# Nanobody substitutions against a DUF4160 domain-containing protein

Target, a DUF4160 domain-containing protein from the PVC group: MPKVACFQIPGLTCWFWSNDHEPPHFHVKRDGEWELRVKFLESVDQMFELVWGAEPKAKLLRKITQAVAENRMNLLAEWEANVNQ

Starting nanobody, numbered sequentially along its chain: DVQLVESGGGLVQPGGSLRLSCAASGRSFSRAELGWFRQAPGKAREFVVAISWTGKTNDAVSLEGRFTISRDNAKNTVYLQINSLRPEDTAVYYCASELLEYDPSRGRNVYIIYWGQGTLVTVSS

Predicted complex (target, then binder):
Amino acid sequence: MPKVACFQIPGLTCWFWSNDHEPPHFHVKRDGEWELRVKFLESVDQMFELVWGAEPKAKLLRKITQAVAENRMNLLAEWEANVNQ
Amino acid sequence: DVQLVESGGGLVQPGGSLRLSCAASGRSFSRAELGWFRQAPGKAREFVVAISWTGKTNDAVSLEGRFTISRDNAKNTVYLQINSLRPEDTAVYYCASELLEYDPSRGRNVYIIYWGQGTLVTVSS
């Protein structure tokens, strides 16, 4: 499973699944605590989907939101290279 | 009506440099991420570099820092400086912009990527 290359957030693992579905997204987890899907082309109110675990704190969601905003085009390129061929 | 128009492409020798420009119009781009992609013949389109509205840049790691982006918000223009050109840099270079657009069919805002028509850079081998 390819990791997101264009940014890193300490304590979080960010990755793409091969052959995953649209809309373009990546996954992020804090080990043992939670996992989100991050739909990085959606506005912030639609961006996050909890897969399992406890909802992350708002401060951490804002950190992820900022990383997305700074890397959105690069994320799309990585998603296209790793997920939808 | 959003338009992105690239210019500055041409034929260059290996080791040379080239500066591309992209004039954007139809909207304010002061809060848009602006970027450059390229597509070599027979290959998928590849991310090169982008710059956020705050001026922060991110680039493709494989390009070894040879590509520098800058923006002039007053002119709605983004630039790409390409140094130490190699034959594998031969490609059509596309300007791109992200804009948040209201999508009435979804009832919400989504990010849309707009593309220019491209400018050809050929590096002789």

All structures and binding effects described here are computed predictions, not measurements.

## N58→S + Y111→S

Probably, N58→S + Y111→S leaves the binder holding the target far less tightly than the template (the best design so far, here the start). In CDR2, N58 hydrogen-bonds to target N74 and the E70 backbone. In CDR3, Y111 lies against target L41, E42 and R72 and shares a backbone hydrogen bond with L41. Serine shortens both side chains, but the candidate cannot be placed reliably, and neither substitution can be singled out.

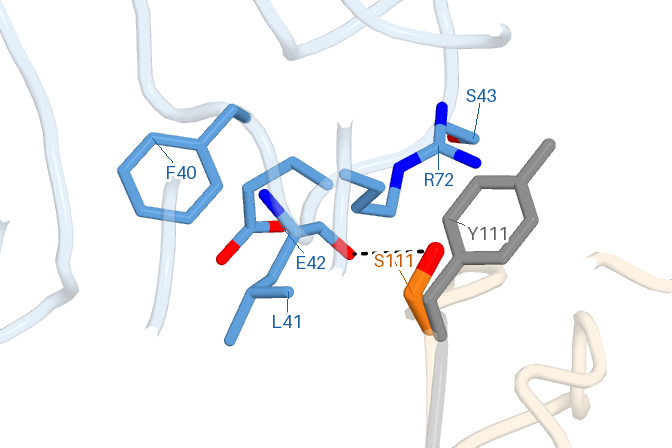
Y111→S near target L41, E42 and R72, with the old side chain gray, the new one orange and target residues blue. Dashes in these pictures mark polar contacts in a single prediction; the description keeps to bonds found in a majority of the models.

## N58→Y

N58→Y on the target: a probable large impairment. No dependable complex emerges. The bulky phenol presumably cannot reproduce the hydrogen bonds that asparagine's compact amide makes to target E70 and N74.

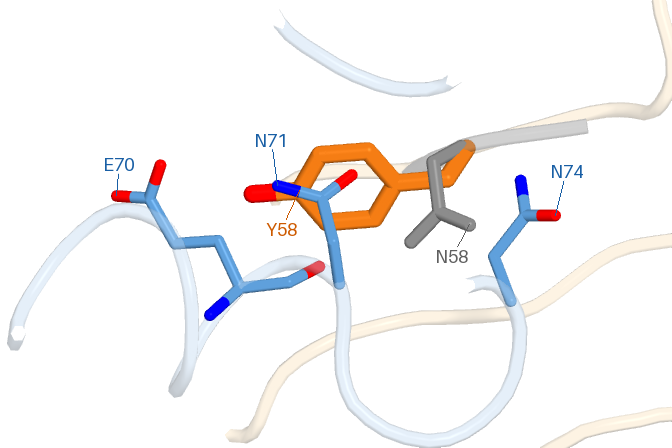
N58→Y, overlaid on the earlier design's pose, near target E70, N71 and N74.

## E98→Y

Relative to the template, E98→Y weakens the predicted association. In CDR3, E98 rests against target R72 and M73 and forms a salt bridge with R72. Tyrosine keeps both neighbors and reaches target L41, but has no charge. Binder E33 picks up a salt bridge to R72 and binder A50 meets M73, yet these gains apparently do not replace the original ion pair.

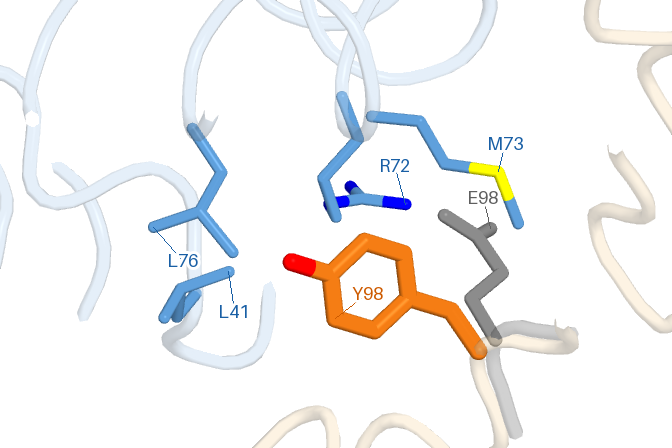
E98→Y among target L41, R72, M73 and L76.

## R106→G + Y111→V

Modeling suggests that with R106→G + Y111→V the binder loses affinity. Glycine cannot make the salt bridge from CDR3 residue R106 to target E42, and valine offers less surface than the ring at 111. Either could matter, and the candidate's pose is too uncertain to say more.

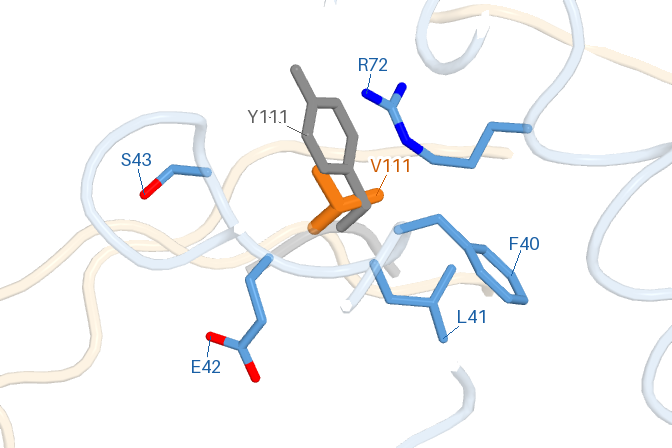
Y111→V near target L41, E42 and R72.

## N58→P + Y111→I

The N58→P + Y111→I candidate's affinity is estimated to be far lower than the template's, and its placement is unresolved. Proline removes the hydrogen-bonding amide at 58 and constrains the backbone, while isoleucine replaces a flat ring with a branched chain. Their effects cannot be separated.

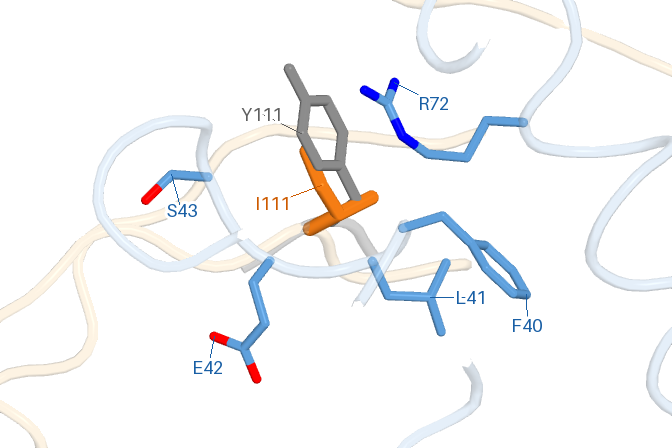
Y111→I beside target L41, E42 and R72.

## N58→A + Y111→L

N58→A + Y111→L probably leaves the binder much more loosely bound, again without a trustworthy pose. Alanine's side chain cannot hydrogen-bond to target E70 or N74. Leucine keeps position 111 hydrophobic, but the simultaneous loss of N58 obscures whether that would suffice.

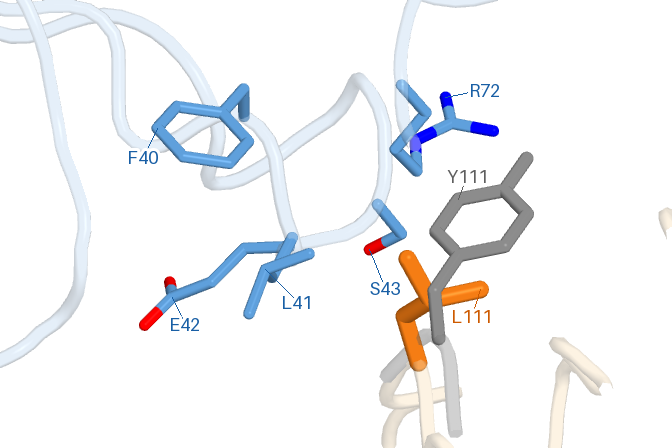
Y111→L near target L41, E42 and R72.

## N109→D

For N109→D, the probable result is a wash. This CDR3 residue only grazes target S43, and aspartate brushes E42 as well. The position seems peripheral enough to tolerate a negative charge. The starting design remains the template.

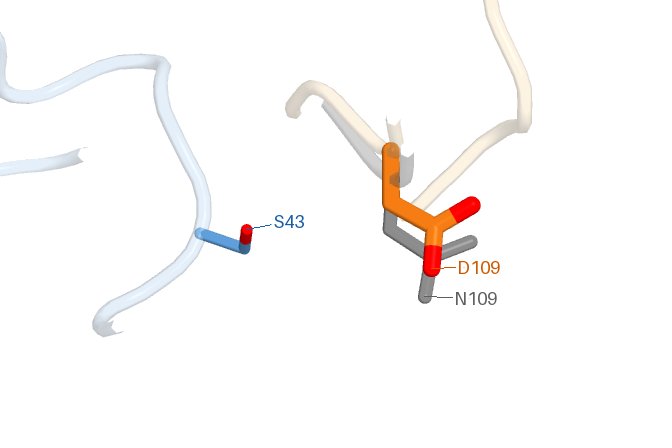
N109→D beside target S43.

## E33→Q + N109→P

Compared with the template, E33→Q + N109→P is predicted to strengthen the association. In CDR1, glutamine keeps glutamate's contact with target M73, while the hydrogen bond moves from the backbone of M73 to that of A69. A neutral amide may suit this spot because it can donate to a backbone carbonyl and costs less to bury. P109 only skims target E42 and S43, though it might stiffen CDR3. Neither is tested alone, and both enter the template.

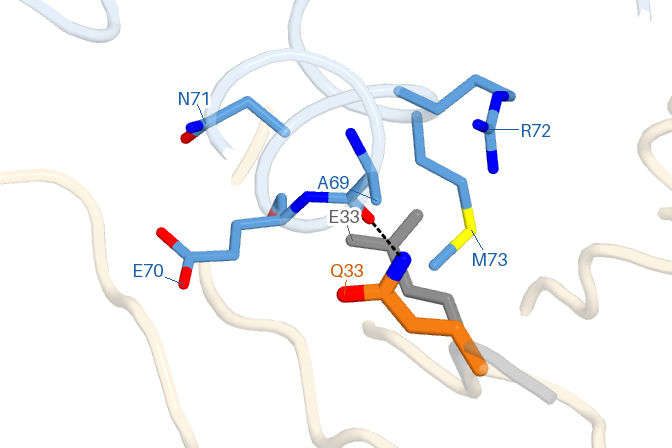
E33→Q alongside target residues A69 through M73.

## Q33→V + A50→P

Modeling suggests a large loss of affinity upon Q33→V + A50→P. Valine gives up the hydrogen bond to target A69 and retains only a faint contact with M73. In CDR2, A50 lightly touches M73, whereas proline makes no lasting target contact. Binder I113 also loses its hold on M73, so the pair may disturb the whole site around this methionine.

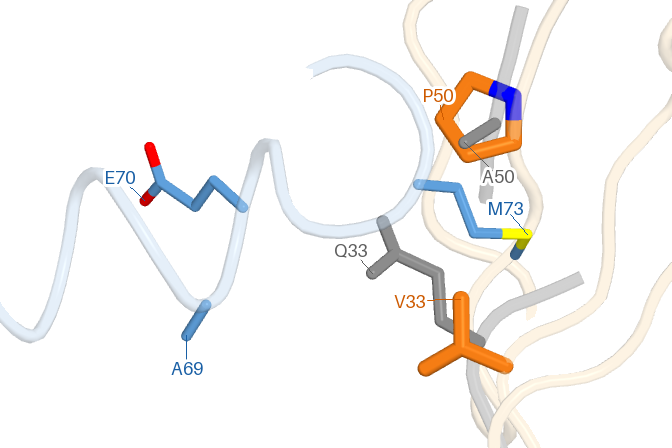
Q33→V + A50→P near target A69, E70 and M73.

## Q33→N + A96→N

The estimated affinity of Q33→N + A96→N falls far below the template's. The shorter amide at 33 may no longer reach target A69, while the one at 96, in CDR3, puts a larger, polar group at the edge of hydrophobic target M73. Without a reliable pose, both explanations are tentative.

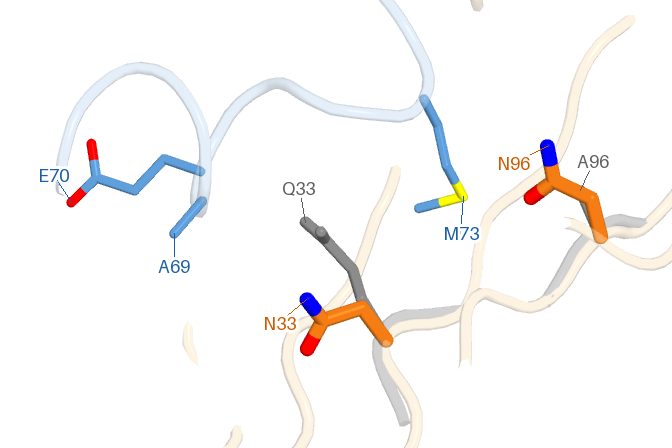
Q33→N + A96→N near target A69, E70 and M73.

## L34→M + Y111→F

Probably, L34→M + Y111→F leaves the binder gripping the target more tightly. Phenylalanine preserves tyrosine's contacts with target L41, E42 and R72, including the backbone hydrogen bond, so the hydroxyl looks dispensable. Position 34 in CDR1 only grazes target M73 before and after. These unchanged contacts do not explain the gain or assign it to either substitution. Both are carried forward.

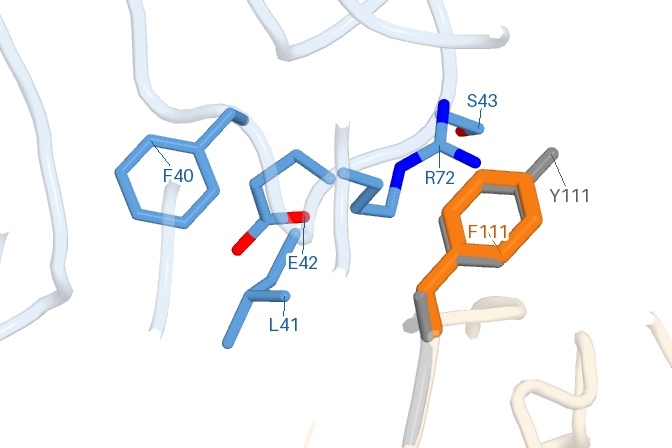
Y111→F beside target L41, E42 and R72.

## P109→Q + F111→M

P109→Q + F111→M on the target: probably a severe impairment. Methionine keeps the backbone hydrogen bond and the contacts with target L41 and R72, but loses E42. Q109 stays as marginal as proline. Binder F47 gains contact with target M73 while binder Q33 loses it. A flexible chain may cover this patch less well than a ring, although a loop loosened by losing proline could also contribute.

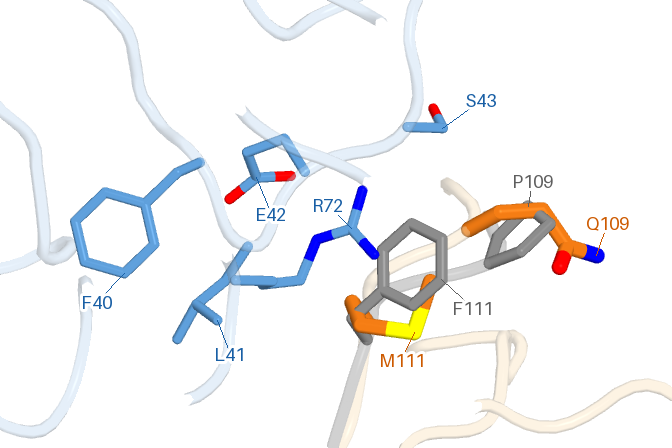
F111→M + P109→Q near target L41, E42, S43 and R72.

## G35→R

Relative to the template, G35→R greatly weakens the predicted association. G35, in CDR1, just reaches target M73. A long, charged side chain likely crowds the space that this methionine occupies, though no credible pose is available to confirm it.

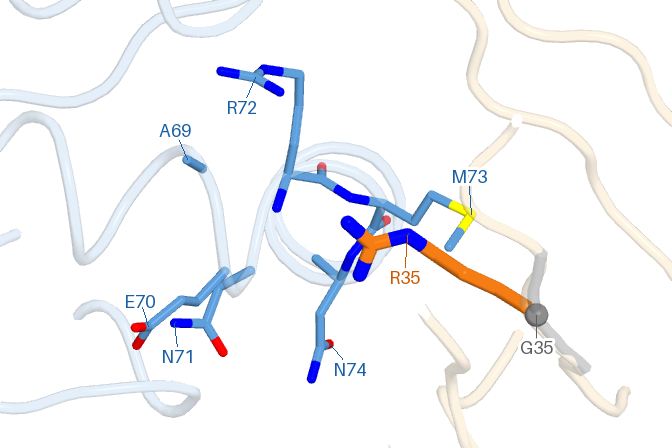
G35→R, overlaid on the earlier design's pose, near target residues A69 through N74.

## I113→F

Modeling suggests that the binder gains affinity upon I113→F. Isoleucine at this CDR3 position contacts target M73 and L76, and phenylalanine keeps both while extending to L41 and R72. Binder F47 gains contact with M73 as binder E98 loses it. The broader ring plausibly fills out a largely hydrophobic patch, linking the target's loop to its helical surface. This substitution joins the template.

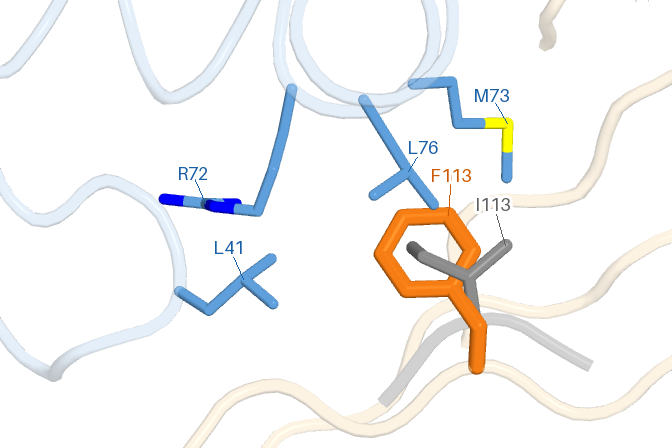
I113→F among target L41, R72, M73 and L76.

## M34→E + F113→L

With M34→E + F113→L, affinity is estimated to be much lower than the template's. Leucine retreats to target M73 and L76, giving up L41 and R72. E34 remains at the fringe of M73, but puts a charge where nanobody side chains usually face the core, which may add to the loss. Elsewhere, binder K56 settles against target E70, and binder A44 parts from target A81.

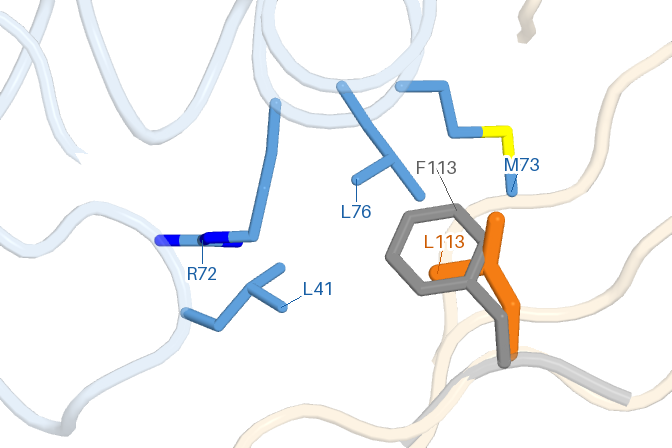
F113→L among target L41, R72, M73 and L76.

## S97→I + F113→E

S97→I + F113→E probably leaves binding far weaker, and the complex cannot be modeled with confidence. Glutamate replaces the ring with a charge likely ill-suited to target L41, M73 and L76. Isoleucine adds bulk at CDR3 position 97, where serine has little contact with M73. Their separate contributions are unknown.

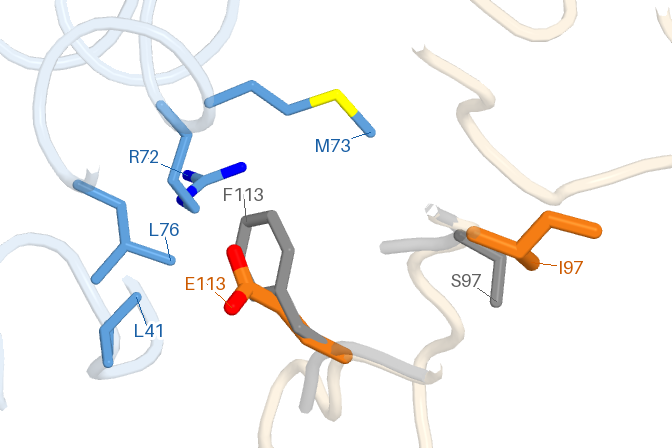
S97→I + F113→E, overlaid on the earlier design's pose, near target L41, R72, M73 and L76.

## E33→Q + L34→M + N109→P + Y111→F + I113→F

The best design carries these substitutions and is predicted to bind far better than the start, with a confidently modeled interface.

Final sequence: DVQLVESGGGLVQPGGSLRLSCAASGRSFSRAQMGWFRQAPGKAREFVVAISWTGKTNDAVSLEGRFTISRDNAKNTVYLQINSLRPEDTAVYYCASELLEYDPSRGRPVFIFYWGQGTLVTVSS

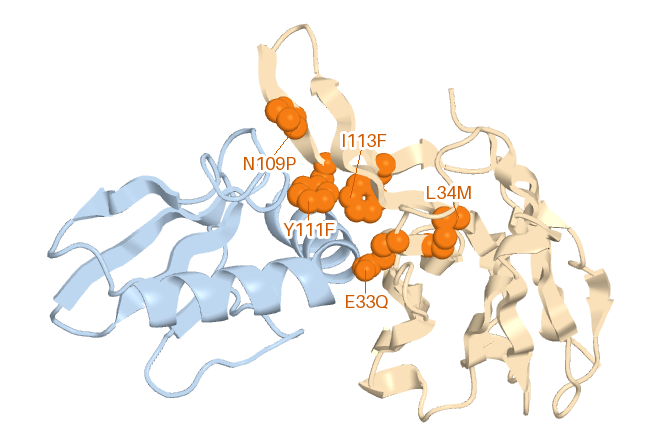
The whole final complex, with the target pale blue, the binder pale orange and side chains that differ from the start as orange spheres.

The predictions favor aromatic cover over target L41, R72, M73 and L76. Binder F113 spans this patch and provides the only gain traced to a single substitution. F111 covers L41, E42 and R72 and pairs with the L41 backbone; every candidate without a ring there fares worse, though each carries another change. Framework residues F37 and F47 also flank target M73.

Around that core, the modeled interface favors complementary polar groups. Binder N58 hydrogen-bonds to target E70 and, in the final design, N71, while binder E98 pairs with target R72. Replacing either with tyrosine lowers predicted affinity. Further salt bridges join binder R106 and R108 to target E42, K56 to target E70, and R45 to target E80, although none is tested alone. Q33, M34 and P109 are supported only in combination.

The predictions argue against losing the amide at binder position 58, the acid at 98 or the rings at 111 and 113, and against a large charged residue at 35, where target M73 appears to need room.